The surface this nanobody covers on its target, an EthD domain-containing protein, is a helical stretch lying beside a beta strand, with a short loop joining them. Every structure here is computed, and every change in binding is a prediction rather than a measurement.

The target sequence is: MRLVRWNADAMTTKITVVFDNPLQPEEFETGYHAGHLALAEALPGALRVEAAKVWPKEDGSPTPAYRLVDVYFADYDAACDAVQTPQAAVWFADLQRLASGGARVVFADVERGNERDQR

The starting nanobody is: QVQLVESGGGLVQAGGSLRLSCAASGRTFIFINMGWYRQAPGKQRELVAAITLAGDTNYGDFVKGRFTISRGNAKNTVYLQMNSLSVEDTAVYYCAARLIFYISKLLRTESDVDYWGQGTQVTVSS

Predicted starting complex, target first:
Amino acid sequence: MRLVRWNADAMTTKITVVFDNPLQPEEFETGYHAGHLALAEALPGALRVEAAKVWPKEDGSPTPAYRLVDVYFADYDAACDAVQTPQAAVWFADLQRLASGGARVVFADVERGNERDQR
Amino acid sequence: QVQLVESGGGLVQAGGSLRLSCAASGRTFIFINMGWYRQAPGKQRELVAAITLAGDTNYGDFVKGRFTISRGNAKNTVYLQMNSLSVEDTAVYYCAARLIFYISKLLRTESDVDYWGQGTQVTVSS
């Protein structure tokens, strides 16, 4: 049952971008909404793009991250191929333009996911 | 294996020009920053120029507008146009690159560099 999924040789891999708090959030938001996510969606082999804005603290102090973007691929090789494309150059240039406070990029295998049971 | 391969160095008379080129060999991710460092005998390696994917540039103070860094249409190539060369520009010039894992506009210190080329000699004669 669950073991049948392990006959595959590779796991789903995602690329996660963690934006740090920008120097000017209003400029970030303008640039981000001017088409950033479309660039992520254009990556060859991208199966899914998730974007999230970090929830602020009640006291207004800086959060450890500002925004998250996840891009899902069939496996690690697919993610690596994607970041070697002209589309990836456009996406990373836009990340760099937006990231006045910096950003971190990680590749990670998705080892487990539970959907909420709606049975 | 990924290597950075420099070319275009050599001997040039003072007042002359050279164009350095650097390309990644092998399969690699797009570099978020690329640049050039130099090291003269008995001196520390110093930043000459750096460029982002978006095309933003920064230069070492000694450049004084004489050099121009550019990034080629190929995604992992970088060039340095050096004009008005003087004997003080004699050094080994190293290509430098930073991977996509830490995105910033900084390529200002050697700790910001993930890959170094083997270097190309530039010699300026009087």
């Amino acid at each position: 049952m669950r073991l049948v999924r392990w006959n595959a040789d590779a796991m789903t891999t995602k690329i996660t971008v963690v934006f740090d708090n920008p120097l000017q959030p209003e400029e970030f938001e303008t640039g981000y909404h001017a088409g950033h996510l479309a660039l992520a969606e254009a990556l060859p082999g991208a199966l899914r793009v998730e974007a999230a804005k970090v929830w602020p603290k009640e006291d207004g102090s800086p959060t450890p991250a500002y925004r998250l973007v996840d891009v899902y691929f069939a496996d690690y090789d697919a993610a690596c191929d994607a970041v070697q494309t002209p589309q990836a150059a456009v996406w990373f240039a836009d990340l760099q333009r937006l990231a006045s406070g910096g950003a971190r990029v990680v590749f990670a295998d998705v080892e487990r996911g539970n959907e909420r049971d709606q049975r | 294996q990924v290597q950075l391969v420099e070319s275009g160095g050599g001997l040039v008379q003072a007042g002359g020009s050279l164009r350095l080129s650097c390309a990644a060999s092998g399969r690699t991710f797009i570099f978020i920053n690329m640049g050039w460092y130099r090291q003269a005998p008995g001196k520390q390696r110093e930043l000459v120029a750096a460029i982002t994917l978006a095309g933003d540039t920064n230069y070492g103070d000694f450049v004084k507008g004489r050099f121009t860094i550019s990034r080629g249409n190929a995604k992992n190539t970088v060039y340095l146009q050096m004009n008005s060369l003087s004997v003080e520009d004699t050094a080994v010039y190293y290509c430098a690159a930073r991977l996509i894992f830490y995105i910033s506009k900084l390529l200002r210190t050697e700790s910001d560099v993930d890959y170094w080329g083997q270097g190309t000699q530039v010699t300026v004669s009087s």

Numbering runs sequentially along each chain, not by an antibody scheme. In the binder's CDR1, R27 forms a salt bridge with target D81, while F29, I30 and I32 lie against the helical stretch. CDR2 meets target F92, A93 and Q96, and CDR3 pairs its backbone with the target strand at A103 and V105. Each trial alters the running best, initially this design, and its swaps are kept only if it improves on that.

What happens when I103W puts a tryptophan into CDR3? The result is a far poorer predicted binder. The isoleucine sits among target L95, Q96, A103 and V105, with a backbone hydrogen bond to A103, whereas the variant cannot be placed reliably. The space between helix and strand is probably too tight for an indole ring.

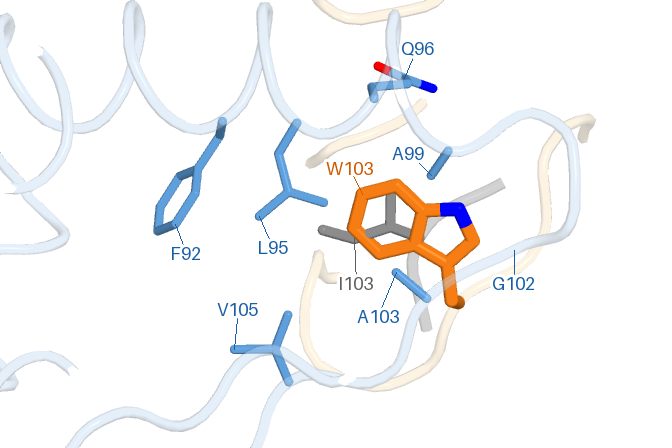
I103W is shown with the old side chain in gray, the new in orange, and target residues including L95, Q96, A103 and V105 in blue. The close-ups each come from a single predicted structure, whose polar contacts are dashed; the description keeps to bonds found in a majority of the models.

How does S104Y fare, one position along? It is about as good a predicted binder as the start, and is not kept. The hydrogen bond involving the backbone and target Q96 persists, and the ring adds contact with target G102. There seems to be room here, though filling it brings no evident gain.

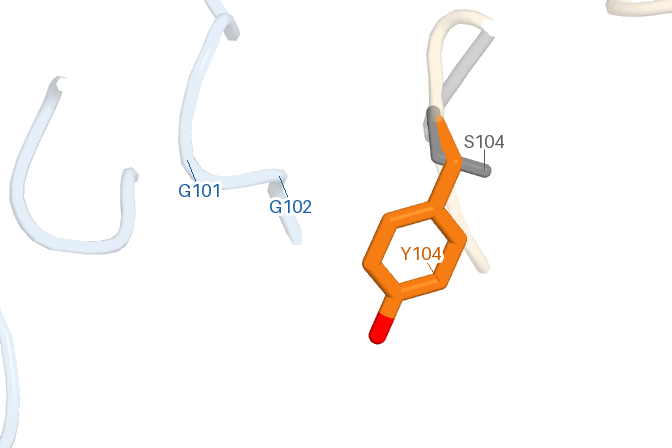
S104Y appears beside target G101 and G102.

What comes of changing all three loops with T28N/N33Y/A54V/S104N? This is a much poorer predicted binder, with no dependable pose. Beforehand, binder N33 and S104 hydrogen-bond with target Q96, A54 grazes target A93 and Q96, and T28 grazes target Q84. Crowding around Q96 is plausible, but no single swap can be blamed.

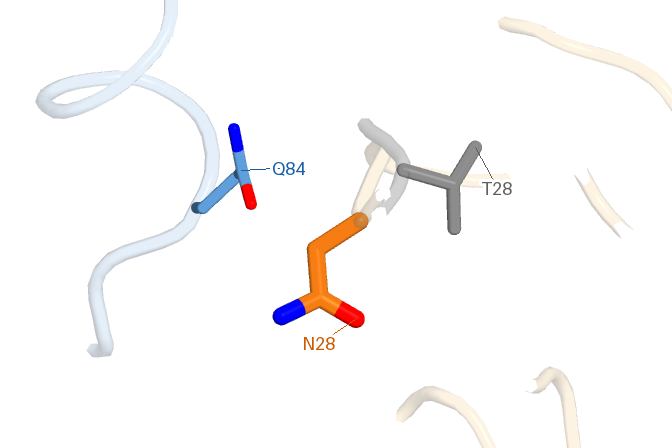
T28N is drawn near target Q84, with the variant laid onto the earlier pose.

And T52Y alone, in CDR2? It too makes a far poorer predicted binder. The compact threonine rests against target Q96, and with tyrosine no convincing complex emerges. Since all three binder loops converge on that glutamine, a large ring may have nowhere to go.

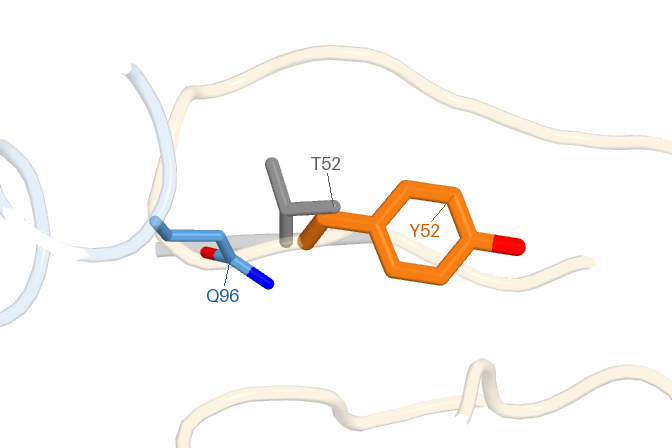
T52Y is overlaid on the earlier pose next to target Q96.

Where does T28I/F101Y/Y102N/T109N lead? To a poorer predicted binder. Binder position 101 keeps its backbone bond to target V105 but loses its packing against F107. Asparagine at 102 only brushes target R104, where tyrosine lay against it, and binder L53 loses target A93. Position 28 stays marginal and 109 stays out of steady contact. Thinner packing along the strand may explain the decline.

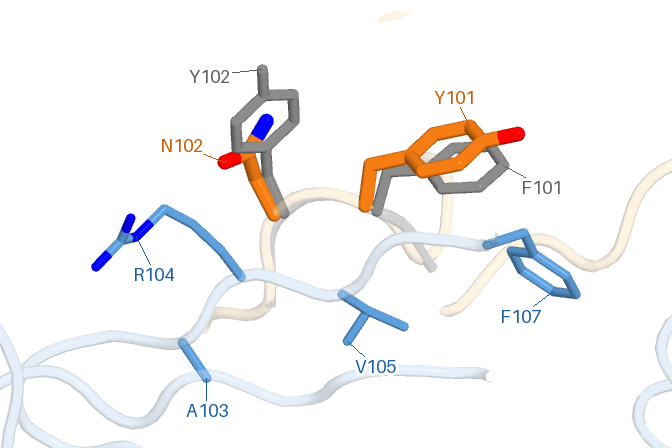
F101Y and Y102N face target A103, R104, V105 and F107.

What about I30V/T52R/L53I/F101M? The variant is a far poorer predicted binder, and its placement is uncertain. In the running best, these four binder residues respectively meet target A89, Q96, F92 with A93, and F107. Reshaping so much at once may spoil the fit, and arginine, like tyrosine, could be too large for position 52.

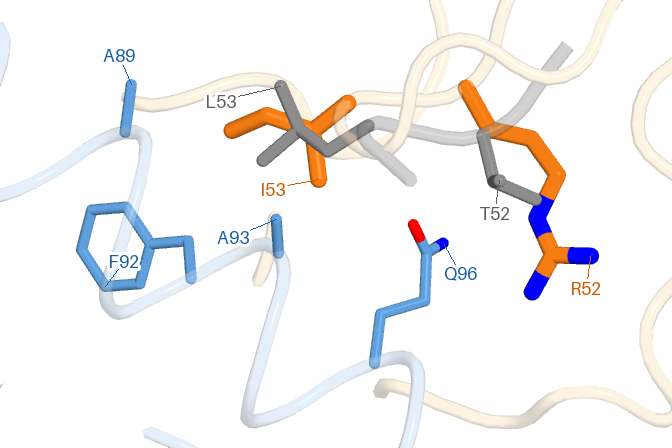
L53I and T52R are shown with target A89, F92, A93 and Q96.

What does F101Y do by itself? It gives a better predicted binder, which becomes the running best. Tyrosine preserves both the backbone bond to target V105 and the packing against F107, so the contacts do not explain the gain. The earlier decline in a group containing F101Y evidently depends on the accompanying swaps.

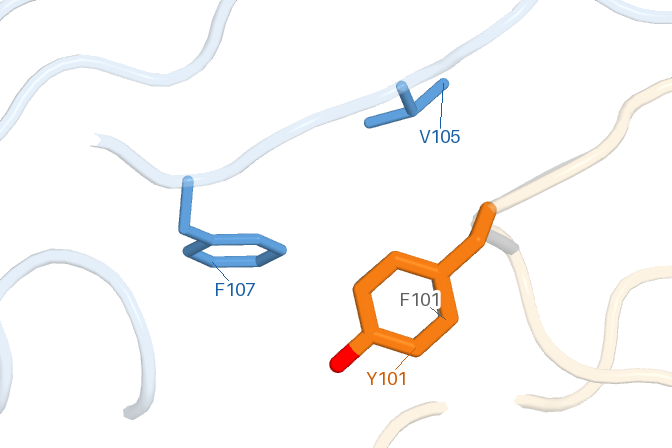
F101Y sits beside target V105 and F107.

With Y101 in place, what follows from F29S? A much poorer predicted binder. Phenylalanine covers target C80, V83 and F107, while serine makes no lasting contact. Binder I30 and I32 also lose their hold on target A89 and F92, and binder R27 and T28 pick up target D77 and Y76. This suggests that CDR1 shifts when deprived of a hydrophobic anchor.

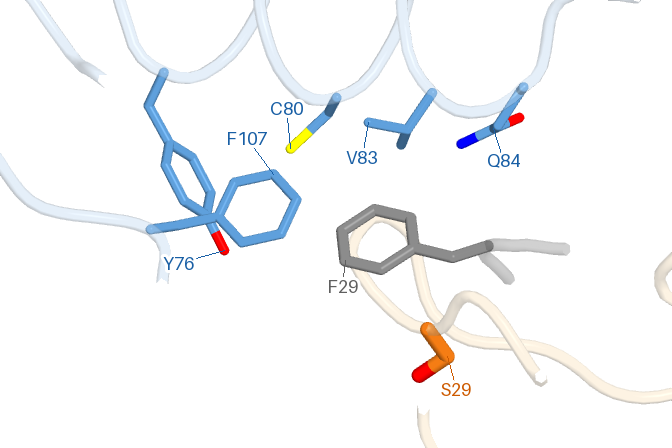
F29S is shown among target Y76, C80, V83, Q84 and F107.

How does the design respond to A54Q? It becomes a far poorer predicted binder. Alanine only skims target A93 and Q96, yet the glutamine variant has no trustworthy pose. A light contact need not mean spare room, and this one may mark a narrow gap.

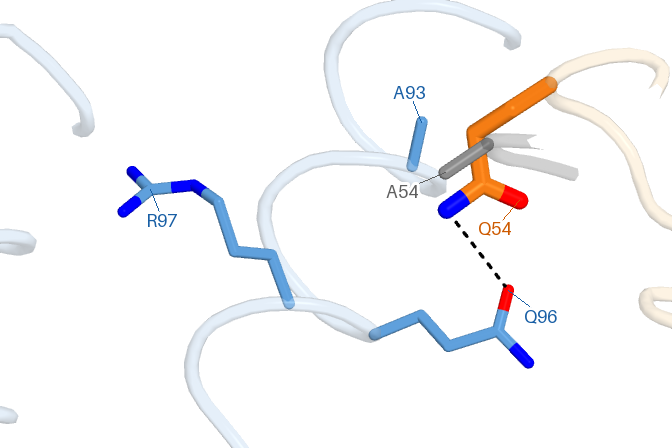
A54Q appears near target A93, Q96 and R97.

What if I100P brings proline into CDR3? The design is a poorer predicted binder. Isoleucine spans target F92 and F107, but proline reaches only F92. Losing that hydrophobic bridge between helix and strand is a likely cost, and proline may also constrain the backbone just before it pairs with the target.

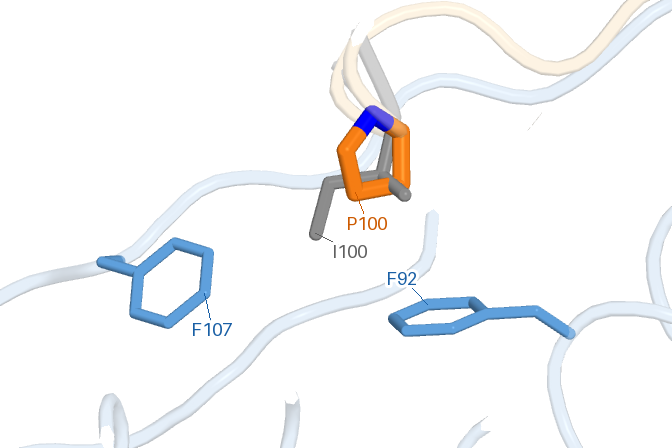
I100P is drawn with target F92 and F107.

How does T28I/F31L/Y101F/L106G compare? It is a far poorer predicted binder. The new I28 touches target C80, but binder F29 loses target V83 and F107, and binder I30 moves from target A89 to V83 and F92. Positions 31 and 106 have no stable contact before or after. Y101F keeps its contacts while undoing an earlier gain, and the rearranged CDR1 probably adds to the damage.

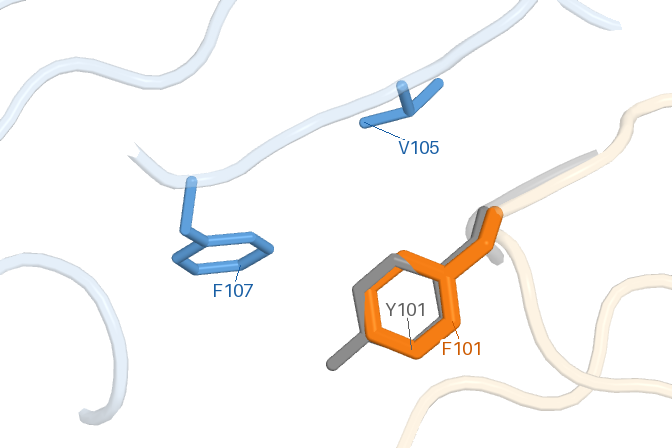
Y101F lies next to target V105 and F107.

What is the effect of A54S/Y101N/I103L/S104A? Again the predicted binder is much poorer, and no reliable complex forms. The swaps remove the ring that lies on target F107, reshape the side chain against target V105, and alter two small residues near target Q96. This trial alone cannot separate their effects.

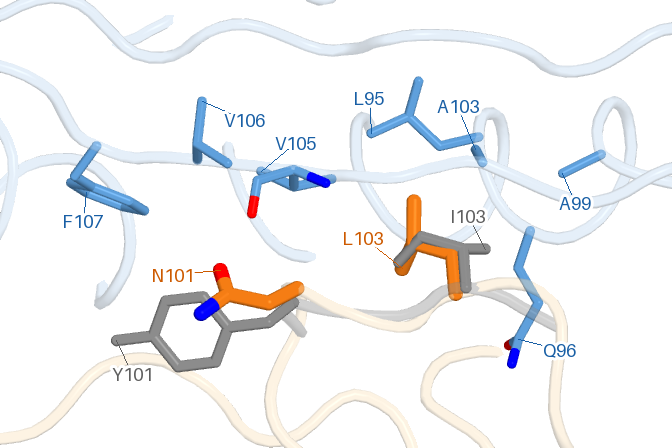
I103L and Y101N are shown with target residues including Q96, A103, V105 and F107.

What, then, of I103L on its own? That is enough to make a far poorer predicted binder. Isoleucine fits against target Q96, A103 and V105, while the leucine variant finds no settled placement. The two are equal in size but branch at different carbons. With tryptophan also failing, the site appears to need isoleucine's shape, or the preference for extended backbone that comes with beta branching.

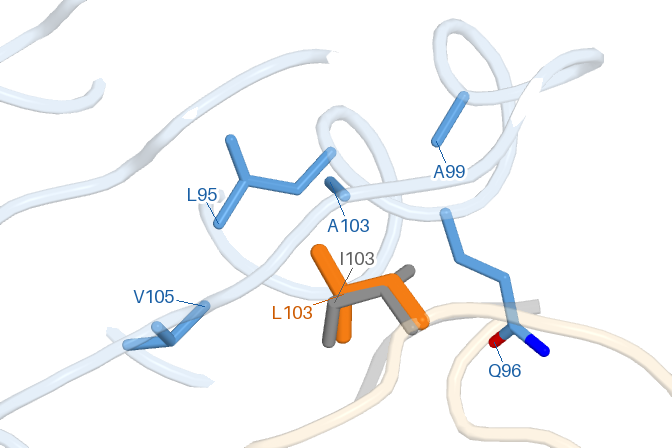
I103L is surrounded by target L95, Q96, A99, A103 and V105.

How does I30W play out in CDR1? It yields a better predicted binder and joins F101Y in the running best. Where isoleucine meets target A89, tryptophan spreads across Q84, A89 and F92 and hydrogen-bonds to the backbone of T85. The binder's framework residue K75 also gains a bond to the backbone of target Q84. This patch seems to suit a broad ring carrying a hydrogen-bond donor.

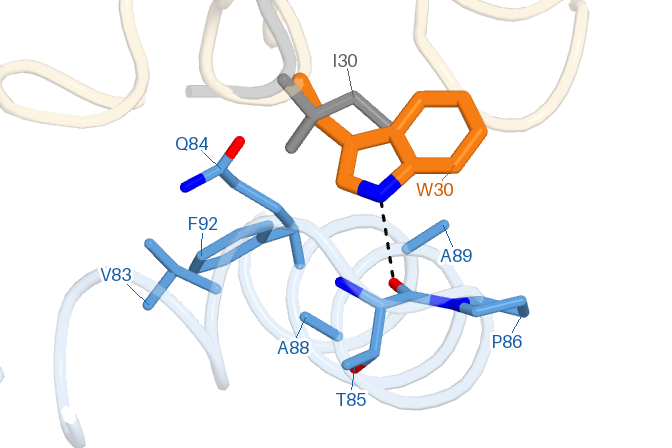
I30W is shown with target residues including Q84, T85, A89 and F92.

What does T28I/L99G/S104Y/K105Q bring? A better predicted binder, so all four swaps carry forward. Lysine at 105 lies against target R97 and bonds to its backbone, whereas glutamine bonds to the backbones of Q96 and R97 and rests on A99 and S100. Binder Y104 adds contact with target G102, I28 still only grazes target Q84, and position 99 makes no steady contact. Binder L53 gives up its bond with target Q96. Fuller coverage of the target loop may be the benefit, but the credit belongs to the group, especially as S104Y alone was neutral earlier.

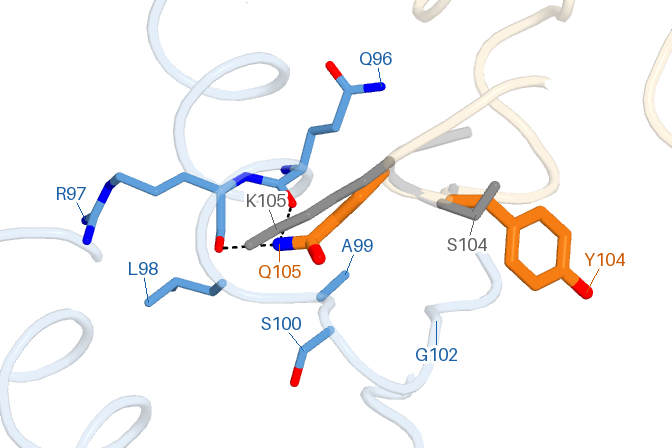
K105Q and S104Y appear with target Q96 through S100 and G102.

Does I32Q change the picture? Yes, it leaves a far poorer predicted binder. Glutamine still touches target F92, but loses the packing and backbone hydrogen bond that isoleucine has with target Q96. A branched, nonpolar side chain probably seats this part of CDR1 better than a flexible, polar one.

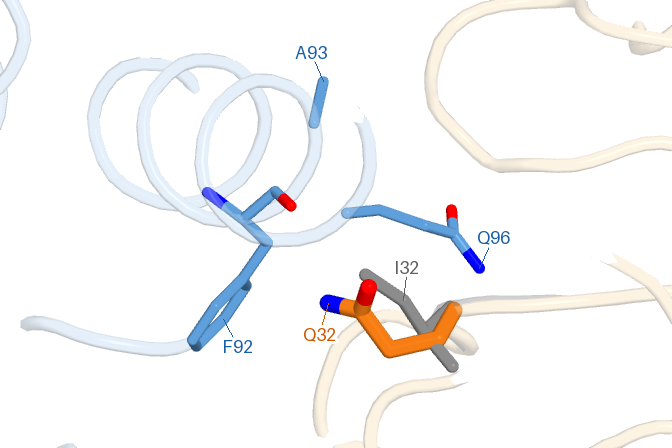
I32Q is drawn beside target F92, A93 and Q96.

Where does W30I/Y101F/Y104T/Q105P land? Well below the running best, as a much poorer predicted binder. Isoleucine at 30 reaches only target A88 and A89, and the bonds to the target backbone at T85 and Q84 disappear. Position 101 keeps its contacts, but 104 and 105 lose target R97, A99, S100 and G102. Two individually helpful swaps are reversed while the loop is uncovered, so the cost is probably shared.

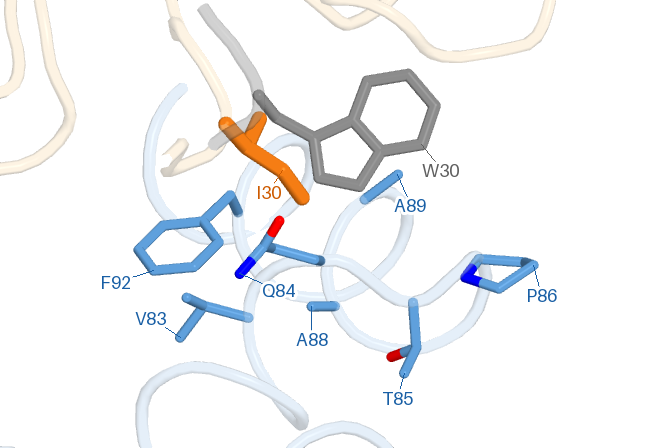
W30I is shown with target residues including Q84, T85, A88, A89 and F92.

And what of W30Y/I32N/I100L/I103M? The outcome is a far poorer predicted binder, without a credible pose. The swaps replace the tryptophan bonded to target T85 and three isoleucines that between them cover target F92, Q96, V105 and F107. Earlier single swaps make positions 32 and 103 reasonable suspects, though neither is isolated here.

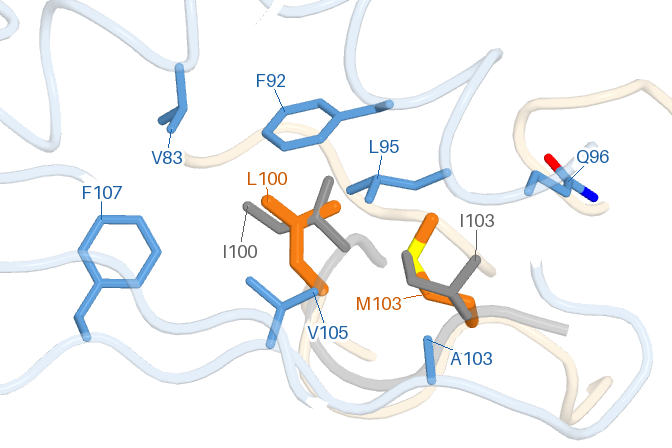
I103M and I100L sit among target residues including F92, Q96, V105 and F107.

The best design overall carries T28I/I30W/L99G/F101Y/S104Y/K105Q. It is a far better predicted binder than the start, with a confidently modelled interface.

Its sequence is: QVQLVESGGGLVQAGGSLRLSCAASGRIFWFINMGWYRQAPGKQRELVAAITLAGDTNYGDFVKGRFTISRGNAKNTVYLQMNSLSVEDTAVYYCAARGIYYIYQLLRTESDVDYWGQGTQVTVSS

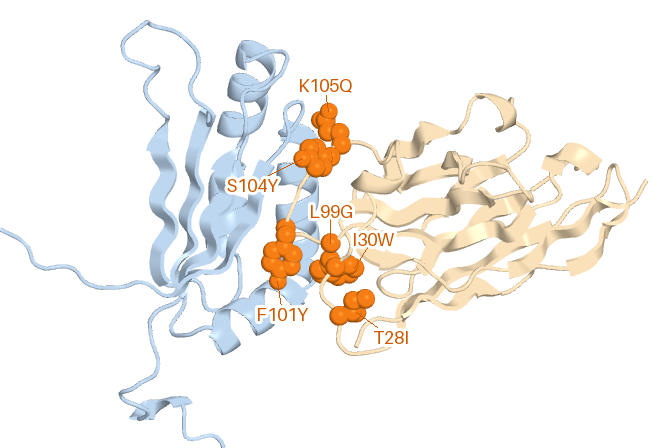
The whole final complex shows the target in pale blue, the binder in pale orange, and side chains that differ from the start as orange spheres.

What does this target want from a binder? Along the helical stretch, the predictions favor hydrophobic coverage from CDR1: phenylalanine at 29 against target C80 and V83, tryptophan at 30 reaching the backbone of target T85, and isoleucine at 32 against target F92 and Q96. Along the strand, they favor backbone pairing through tyrosine at 101 and isoleucine at 103, with binder I100 bridging target F92 and F107. Tyrosines at 102 and 104 and glutamine at 105 complete the surface, although their support comes only from grouped swaps.

The predictions also favor keeping binder positions 52 and 54 small where they approach target Q96. They argue against polar replacements at 29 and 32, proline at 100, and even so mild a change as leucine at 103. Added bulk is favored at 30 and tolerated at 104, but between helix and strand the exact shape of the side chain appears to matter most.